User: The target is a DUF4143 domain-containing protein from Actinomycetes, possibly just one domain of it: MDVILENRQRQVVAIEVKAASTVRSDDFTGLRRVADRLGDDLIAGIVLYTGTSTLPFGDRMRAVPVSALWQL

The starting nanobody is: QVQLQESGGGLVQAGGSLRLSCAASGGTSSIFANGWFRQAPGKEREFVAASIRLVGHKYYADSVRGRFTISRDNAKNTVYLEMNSLKPEDTAVYYCAAAVFLEISTPGFTLENFWGQGTQVTVSS

Folding the sequences together gives this model.
């Protein structure tokens, strides 16, 4: 698990970075451990990858293209 | 808050090299990711390269992989795009960009983008 963002309301976004165009459920194992520990404080778990689509991987978990950081 | 200034564009012959610089100021410690984009006449702006600041992962569009390198000089708050083996198809205005997560009360985070004004790169055949 590579990046943790936390705001003043204790809401957390956890991010893994992956240098590949495919994502598997196993890529979210670390993020799901963070979700178990933080409960509702974790609002999103994200794998950033080189693909083209945002893909859901269960509750609050998604794979997100790196280009989507700039909404392109 | 974040302000970005590109430099280093110009005219270069095919096969040549060029290094673009992107100097950042204001709130630069809050930058999550730096990116380079380009726009050729009549085309949509396209992704070129990105670097995730804290972890050093780098991403490249397929069209530039192996020819372009994104890098950062932390002391200068400057991001670079080293462009090698340039082709006429690389002709475009190049923009540097930053993505910043901002705190908000609900739903908690806003992702904000900042863009430079662009620098022209022209590759002659």
């Amino acid at each position: 698990m590579d990046v943790i963002l936390e705001n003043r309301q204790r809401q957390v976004v956890a991010i893994e970075v992956k240098a590949a165009s495919t994502v598997r459920s196993d890529d979210f194992t670390g993020l799901r451990r963070v979700a178990d520990r933080l409960g509702d404080d974790l609002i999103a778990g994200i794998v950033l990858y080189t693909g083209t689509s945002t893909l859901p991987f269960g509750d609050r978990m998604r794979a997100v293209p790196v280009s989507a950081l700039w909404q392109l | 808050q974040v302000q970005l200034q590109e430099s280093g564009g110009g005219l270069v012959q095919a096969g040549g090299s060029l290094r673009l610089s992107c100097a950042a100021s204001g709130g630069t410690s809050s930058i999550f990711a730096n990116g380079w984009f380009r726009q050729a006449p009549g085309k949509e702006r396209e992704f070129v390269a990105a670097s995730i600041r804290l972890v050093g992962h780098k991403y490249y569009a397929d069209s530039v992989r192996g020819r372009f390198t994104i890098s950062r000089d932390n002391a200068k708050n400057t991001v670079y795009l080293e462009m090698n083996s340039l082709k006429p198809e690389d002709t475009a205005v190049y923009y540097c960009a930053a993505a910043v997560f901002l705190e908000i009360s609900t739903p908690g985070f806003t992702l904000e983008n900042f863009w430079g004004q662009g620098t022209q790169v022209t590759v002659s055949s």

Where does it sit?

Expert: It covers target strands bearing Leu5, Val13, Ile15, Val17 and Leu48, and a helical stretch bearing Val66, Leu69 and Trp70. Numbering is sequential along each chain, not an antibody scheme. All structures and binding effects here are predicted, not measured.

User: The first round changes the binder's CDR3 with A97V and S105V. What happens?

Expert: Ala97 rests against target Trp70, and Ser105 grazes target Gln9. The pair ranks higher and becomes the baseline. Val97 keeps the Trp70 contact, while Val105 has no steady partner. Binder Ile104 gains target Leu5 and Glu6, so the loop may settle differently.

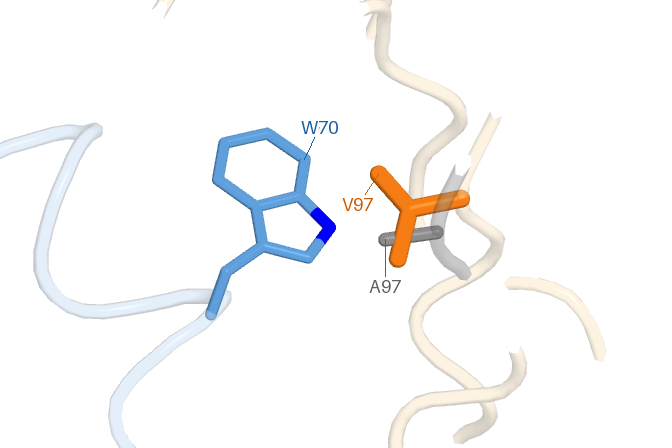
A97V beside target Trp70, with the old side chain gray, the new one orange and target residues blue. Throughout, dashed lines are the polar contacts of just the one model drawn; a bond that most other predictions lack is treated as absent in the text.

User: What about F101W with N113I, also in CDR3?

Expert: Phe101 lies against target Leu5, and Asn113 against Trp70. This variant is predicted to bind far worse. Trp101 still reaches Leu5, but Ile113 only skims Trp70. Extra bulk at 101 or the lost amide at 113 could be responsible.

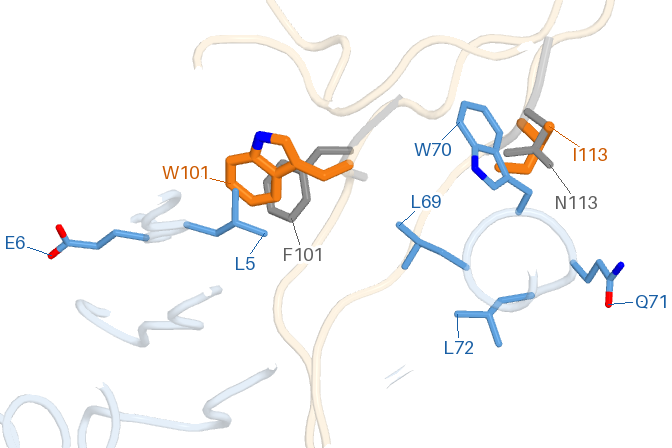
N113I and F101W with target Leu5, Glu6 and Leu69 through Leu72.

User: And I104E with L111A?

Expert: In CDR3, Ile104 nestles among target Leu5, Glu6, Asn7, Gln11, Val12, Val13 and Ile43, while Leu111 meets Leu69. The changes underperform badly in silico, leaving no reliable pose. Burying a charge and shortening a hydrophobic contact are both plausible costs.

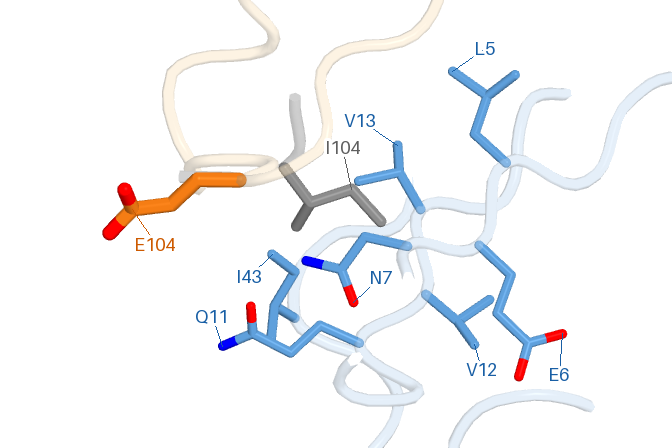
I104E with target Leu5, Glu6, Asn7, Gln11, Val12, Val13 and Ile43.

User: How do F32A and G35R fare in CDR1?

Expert: Phe32 covers target Leu5, Ile15, Leu48 and Leu69; Gly35 brushes Trp70. Together they rank far lower, and the binder cannot be placed confidently. Alanine probably leaves a hydrophobic gap, and arginine may crowd Trp70.

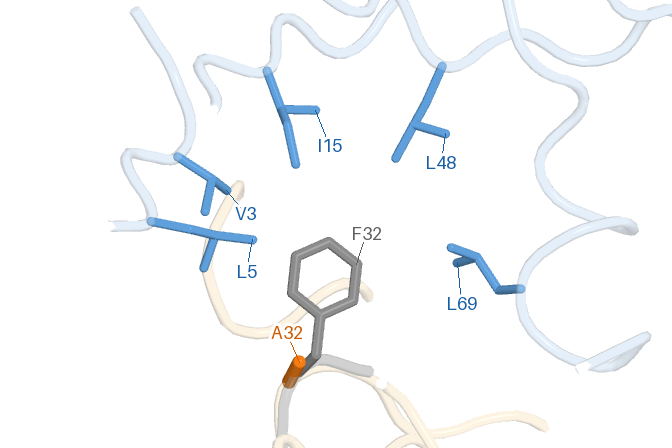
F32A laid onto the earlier pose, with target Val3, Leu5, Ile15, Leu48 and Leu69.

User: Suppose CDR3 takes F101E and G108D?

Expert: Phe101 contacts target Leu5, and Gly108 lightly touches Val13, Ile43, Ala44 and Arg62. The result is computed to be strongly unfavorable. Neither acid finds a steady partner, and binder Ile104 loses target Glu6, Gln11 and Val12. Carboxylates likely suit this mostly nonpolar surface poorly.

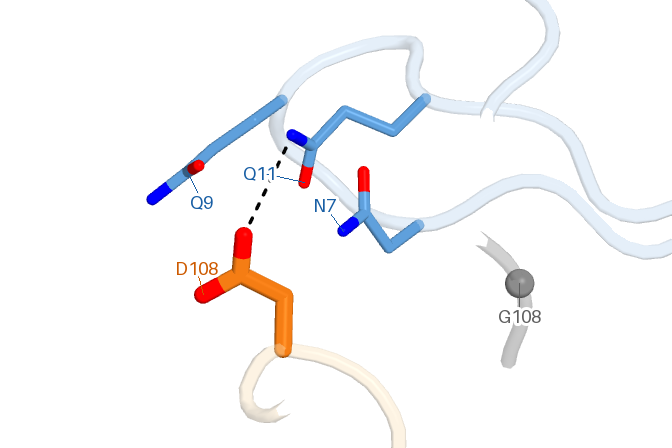
G108D, with the old binder laid onto the new pose, near target Asn7, Gln9 and Gln11.

User: What does L111I with N113Y do?

Expert: Leu111 leans on target Leu69, and Asn113 on Trp70. The combination is predicted to impair binding severely, and no dependable pose emerges. Earlier branching at 111 or a large ring at 113 may fit the helix badly.

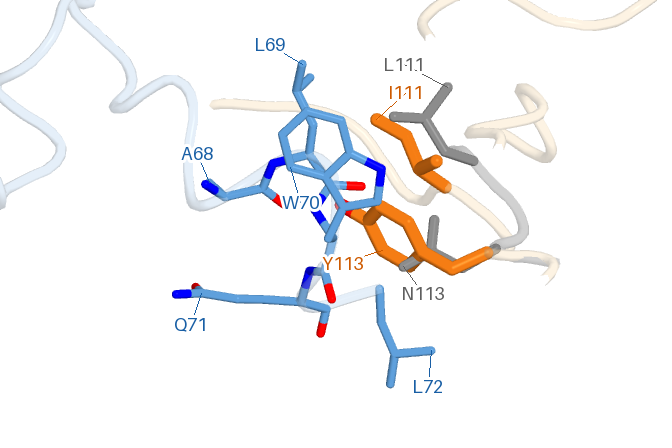
N113Y and L111I laid onto the earlier pose, with target Ala68 through Leu72.

User: And L102R alone?

Expert: Leu102, in CDR3, makes no lasting target contact. Its replacement ranks much lower. Arg102 finds no partner either, but binder Ile104 loses target Glu6, Asn7 and Gln11, suggesting an indirect effect on loop shape.

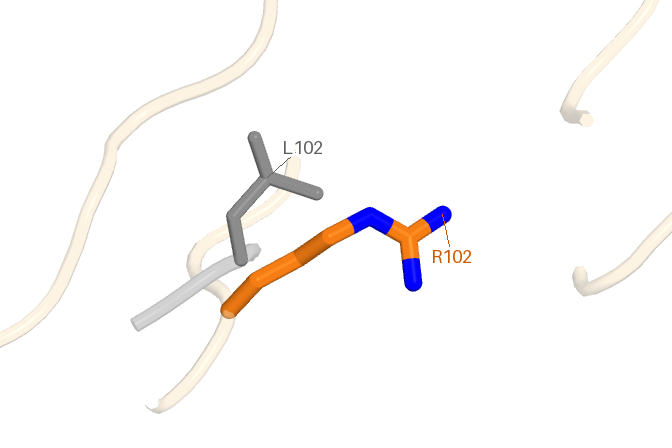
L102R, with no target residue close enough to draw.

User: How about F32A with F109L?

Expert: Phe32 covers target Leu5, Ile15, Leu48 and Leu69, and CDR3's Phe109 adjoins it on Leu5, Val13, Ile15 and Ile46. Predicted binding is far worse, with the pose uncertain. Removing both rings probably leaves their shared hydrophobic patch underfilled.

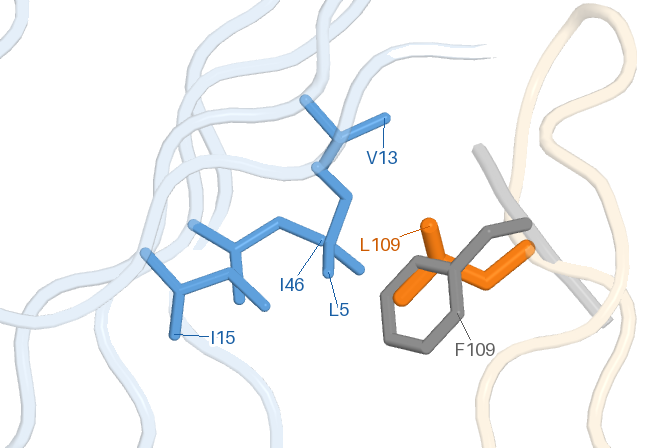
F109L with target Leu5, Val13, Ile15 and Ile46.

User: What comes of A99S with I104L?

Expert: Ala99, in CDR3, touches target Trp70, and Ile104 occupies its site around Leu5 and Val13. The variant underperforms heavily in silico and has no trustworthy pose. A hydroxyl beside the indole or leucine's different branching might explain it.

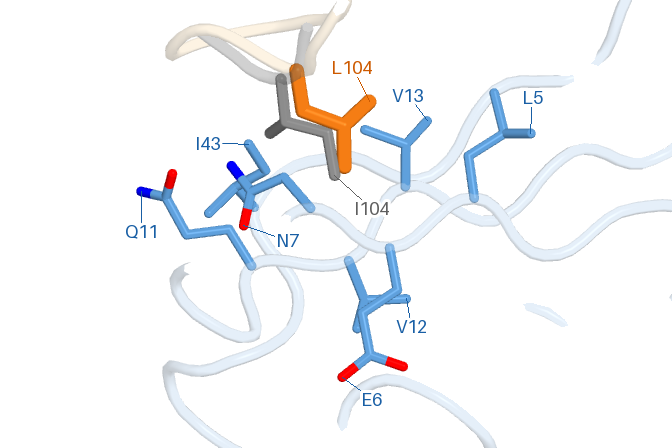
I104L with target Leu5, Glu6, Asn7, Gln11, Val12, Val13 and Ile43.

User: In CDR2, what about H57K?

Expert: His57 contacts target Val17 and Ala19. Lysine is predicted to improve binding and joins the baseline. It keeps only Val17, while binder Phe47 gains target Val66 and Ser67, and binder Ile52 takes over target Leu48 from Phe32. No salt bridge appears; the flexible chain may let its neighbors settle.

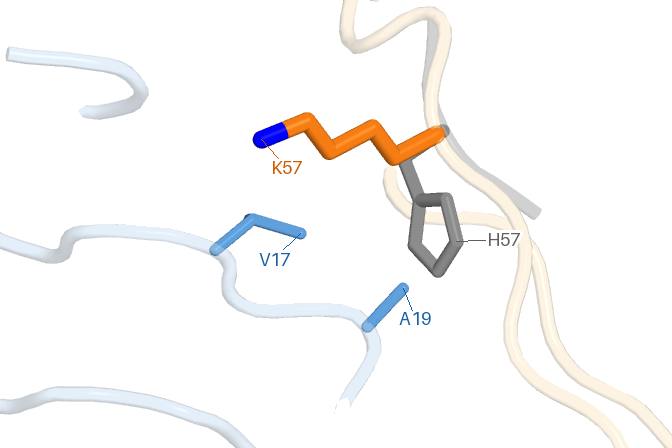
H57K with target Val17 and Ala19.

User: And G35V?

Expert: Gly35 only brushes target Trp70. Valine here is computed to be highly unfavorable. It does press against Trp70, but binder Ala33 loses that residue and binder Phe32 loses target Leu5. The added bulk seemingly disturbs the surrounding fit.

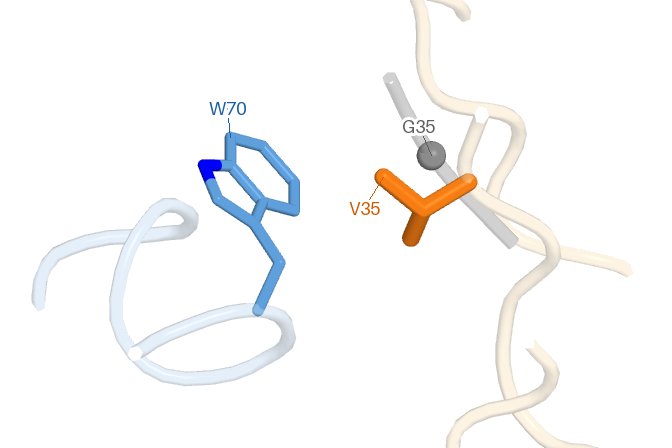
G35V beside target Trp70.

User: What if N34V accompanies I104L?

Expert: Asn34, in CDR1, grazes target Trp70, and Ile104 sits around Leu5 and Val13. This round ranks far below the baseline. The pose shifts, Val34 stays peripheral, and Leu104 has no steady contact. Both Leu104 variants hint that isoleucine's shape matters, though neither isolates it.

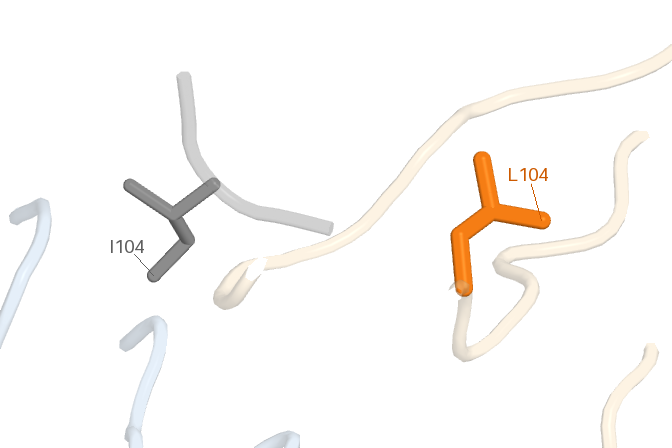
I104L, with the old binder laid onto the new pose and no target residue close enough to draw.

User: And N34V with L111T?

Expert: Asn34 skims target Trp70, and Leu111 rests on Leu69. The pair is predicted to bind much worse. Thr111 hydrogen-bonds to Leu69's backbone, but binder Ala98 loses its backbone hydrogen bond to Trp70. The new bond may not repay the lost packing, or Val34 may strain CDR1.

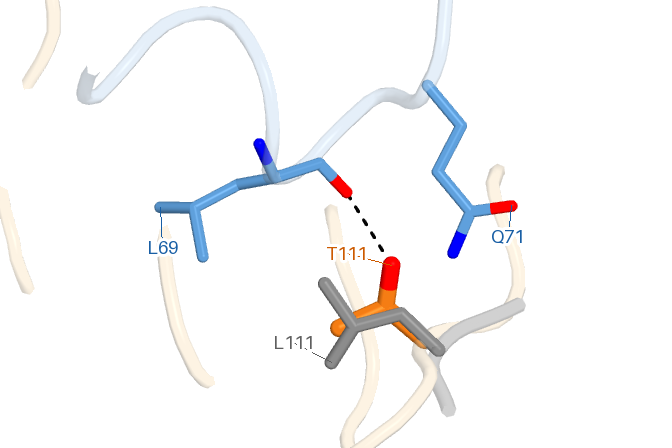
L111T with target Leu69 and Gln71.

User: What happens with N34G and Y59F?

Expert: Asn34 has slight contact with target Trp70. CDR2's Tyr59 lies across target Val17, Leu48, Tyr49, Thr50 and Val66, hydrogen-bonding to Leu48's backbone. The variant outperforms the baseline in silico, so both changes carry forward. Gly34 remains peripheral, and Phe59 keeps the packing without the bond. Perhaps burying the hydroxyl costs more than the bond returns.

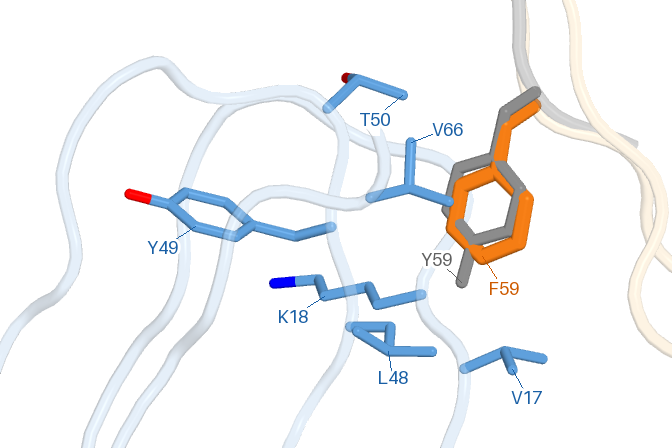
Y59F with target Val17, Lys18, Leu48, Tyr49, Thr50 and Val66.

User: What does reverting with V97A do?

Expert: Val97 sits against target Trp70. The ranking is essentially unchanged, and valine stays. Ala97 also reaches Trp70, though binder Asn113 loses its hydrogen bond to target Leu69's backbone. S105V may therefore account for the first round's gain, but the background now differs.

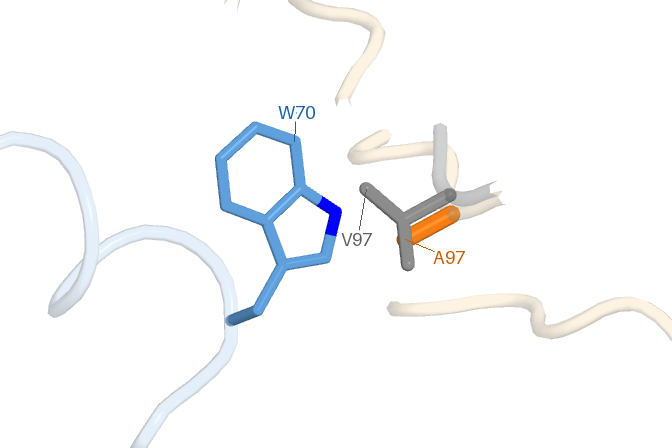
V97A beside target Trp70.

User: And reverting with F59Y?

Expert: Phe59 spans target Val17, Leu48, Tyr49, Thr50 and Val66. Tyrosine ranks far lower. It restores the hydrogen bond and adds target Lys18, but binder Phe32 loses target Leu5 and binder Ile52 loses Leu48. This isolates the hydroxyl as costly alongside Gly34, possibly because it pulls the binder out of its best fit.

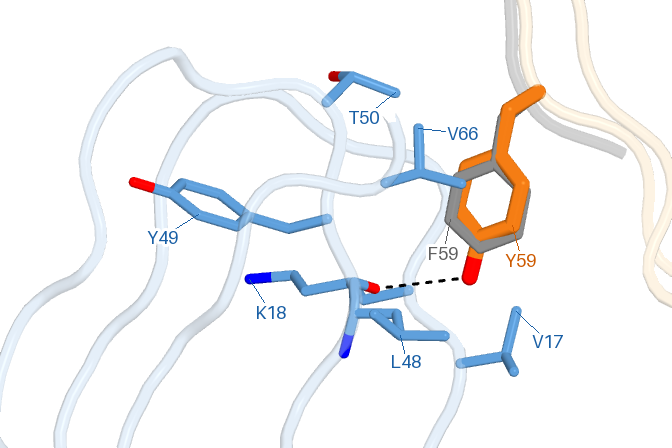
F59Y with target Val17, Lys18, Leu48, Tyr49, Thr50 and Val66.

User: Which design is best overall?

Expert: The one carrying N34G, H57K, Y59F, A97V and S105V ranks far above the start, with a confidently predicted interface: QVQLQESGGGLVQAGGSLRLSCAASGGTSSIFAGGWFRQAPGKEREFVAASIRLVGKKFYADSVRGRFTISRDNAKNTVYLEMNSLKPEDTAVYYCVAAVFLEIVTPGFTLENFWGQGTQVTVSS

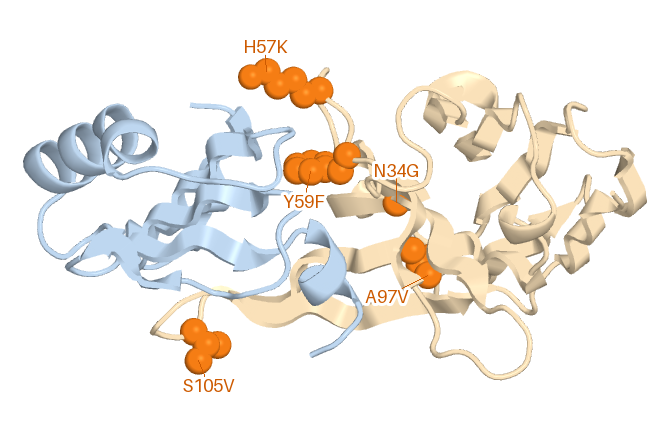
The final complex, target pale blue and binder pale orange, with side chains that differ from the start as orange spheres.

User: What does this target want from a binder?

Expert: The predictions favor closely fitted hydrophobic side chains: binder Phe32, Phe101, Ile104 and Phe109 around target Leu5, Val13 and Ile15, and Leu111 against target Leu69, although evidence for these comes from paired changes. Target Trp70 suits small binder residues, namely Ala33, Gly35, Ala99 and alanine or valine at 97, with hydrogen bonds from Ala98's backbone to Trp70 and from Asn113 to Leu69. Near target Val17 and Leu48, Lys57 and Phe59 are preferred.

They disfavor bulk at binder position 35, a hydroxyl at 59, arginine at 102 and, less certainly, acids along CDR3's contact face or smaller replacements for the phenylalanines. An extra contact or hydrogen bond is not predicted to help when it disrupts neighboring packing.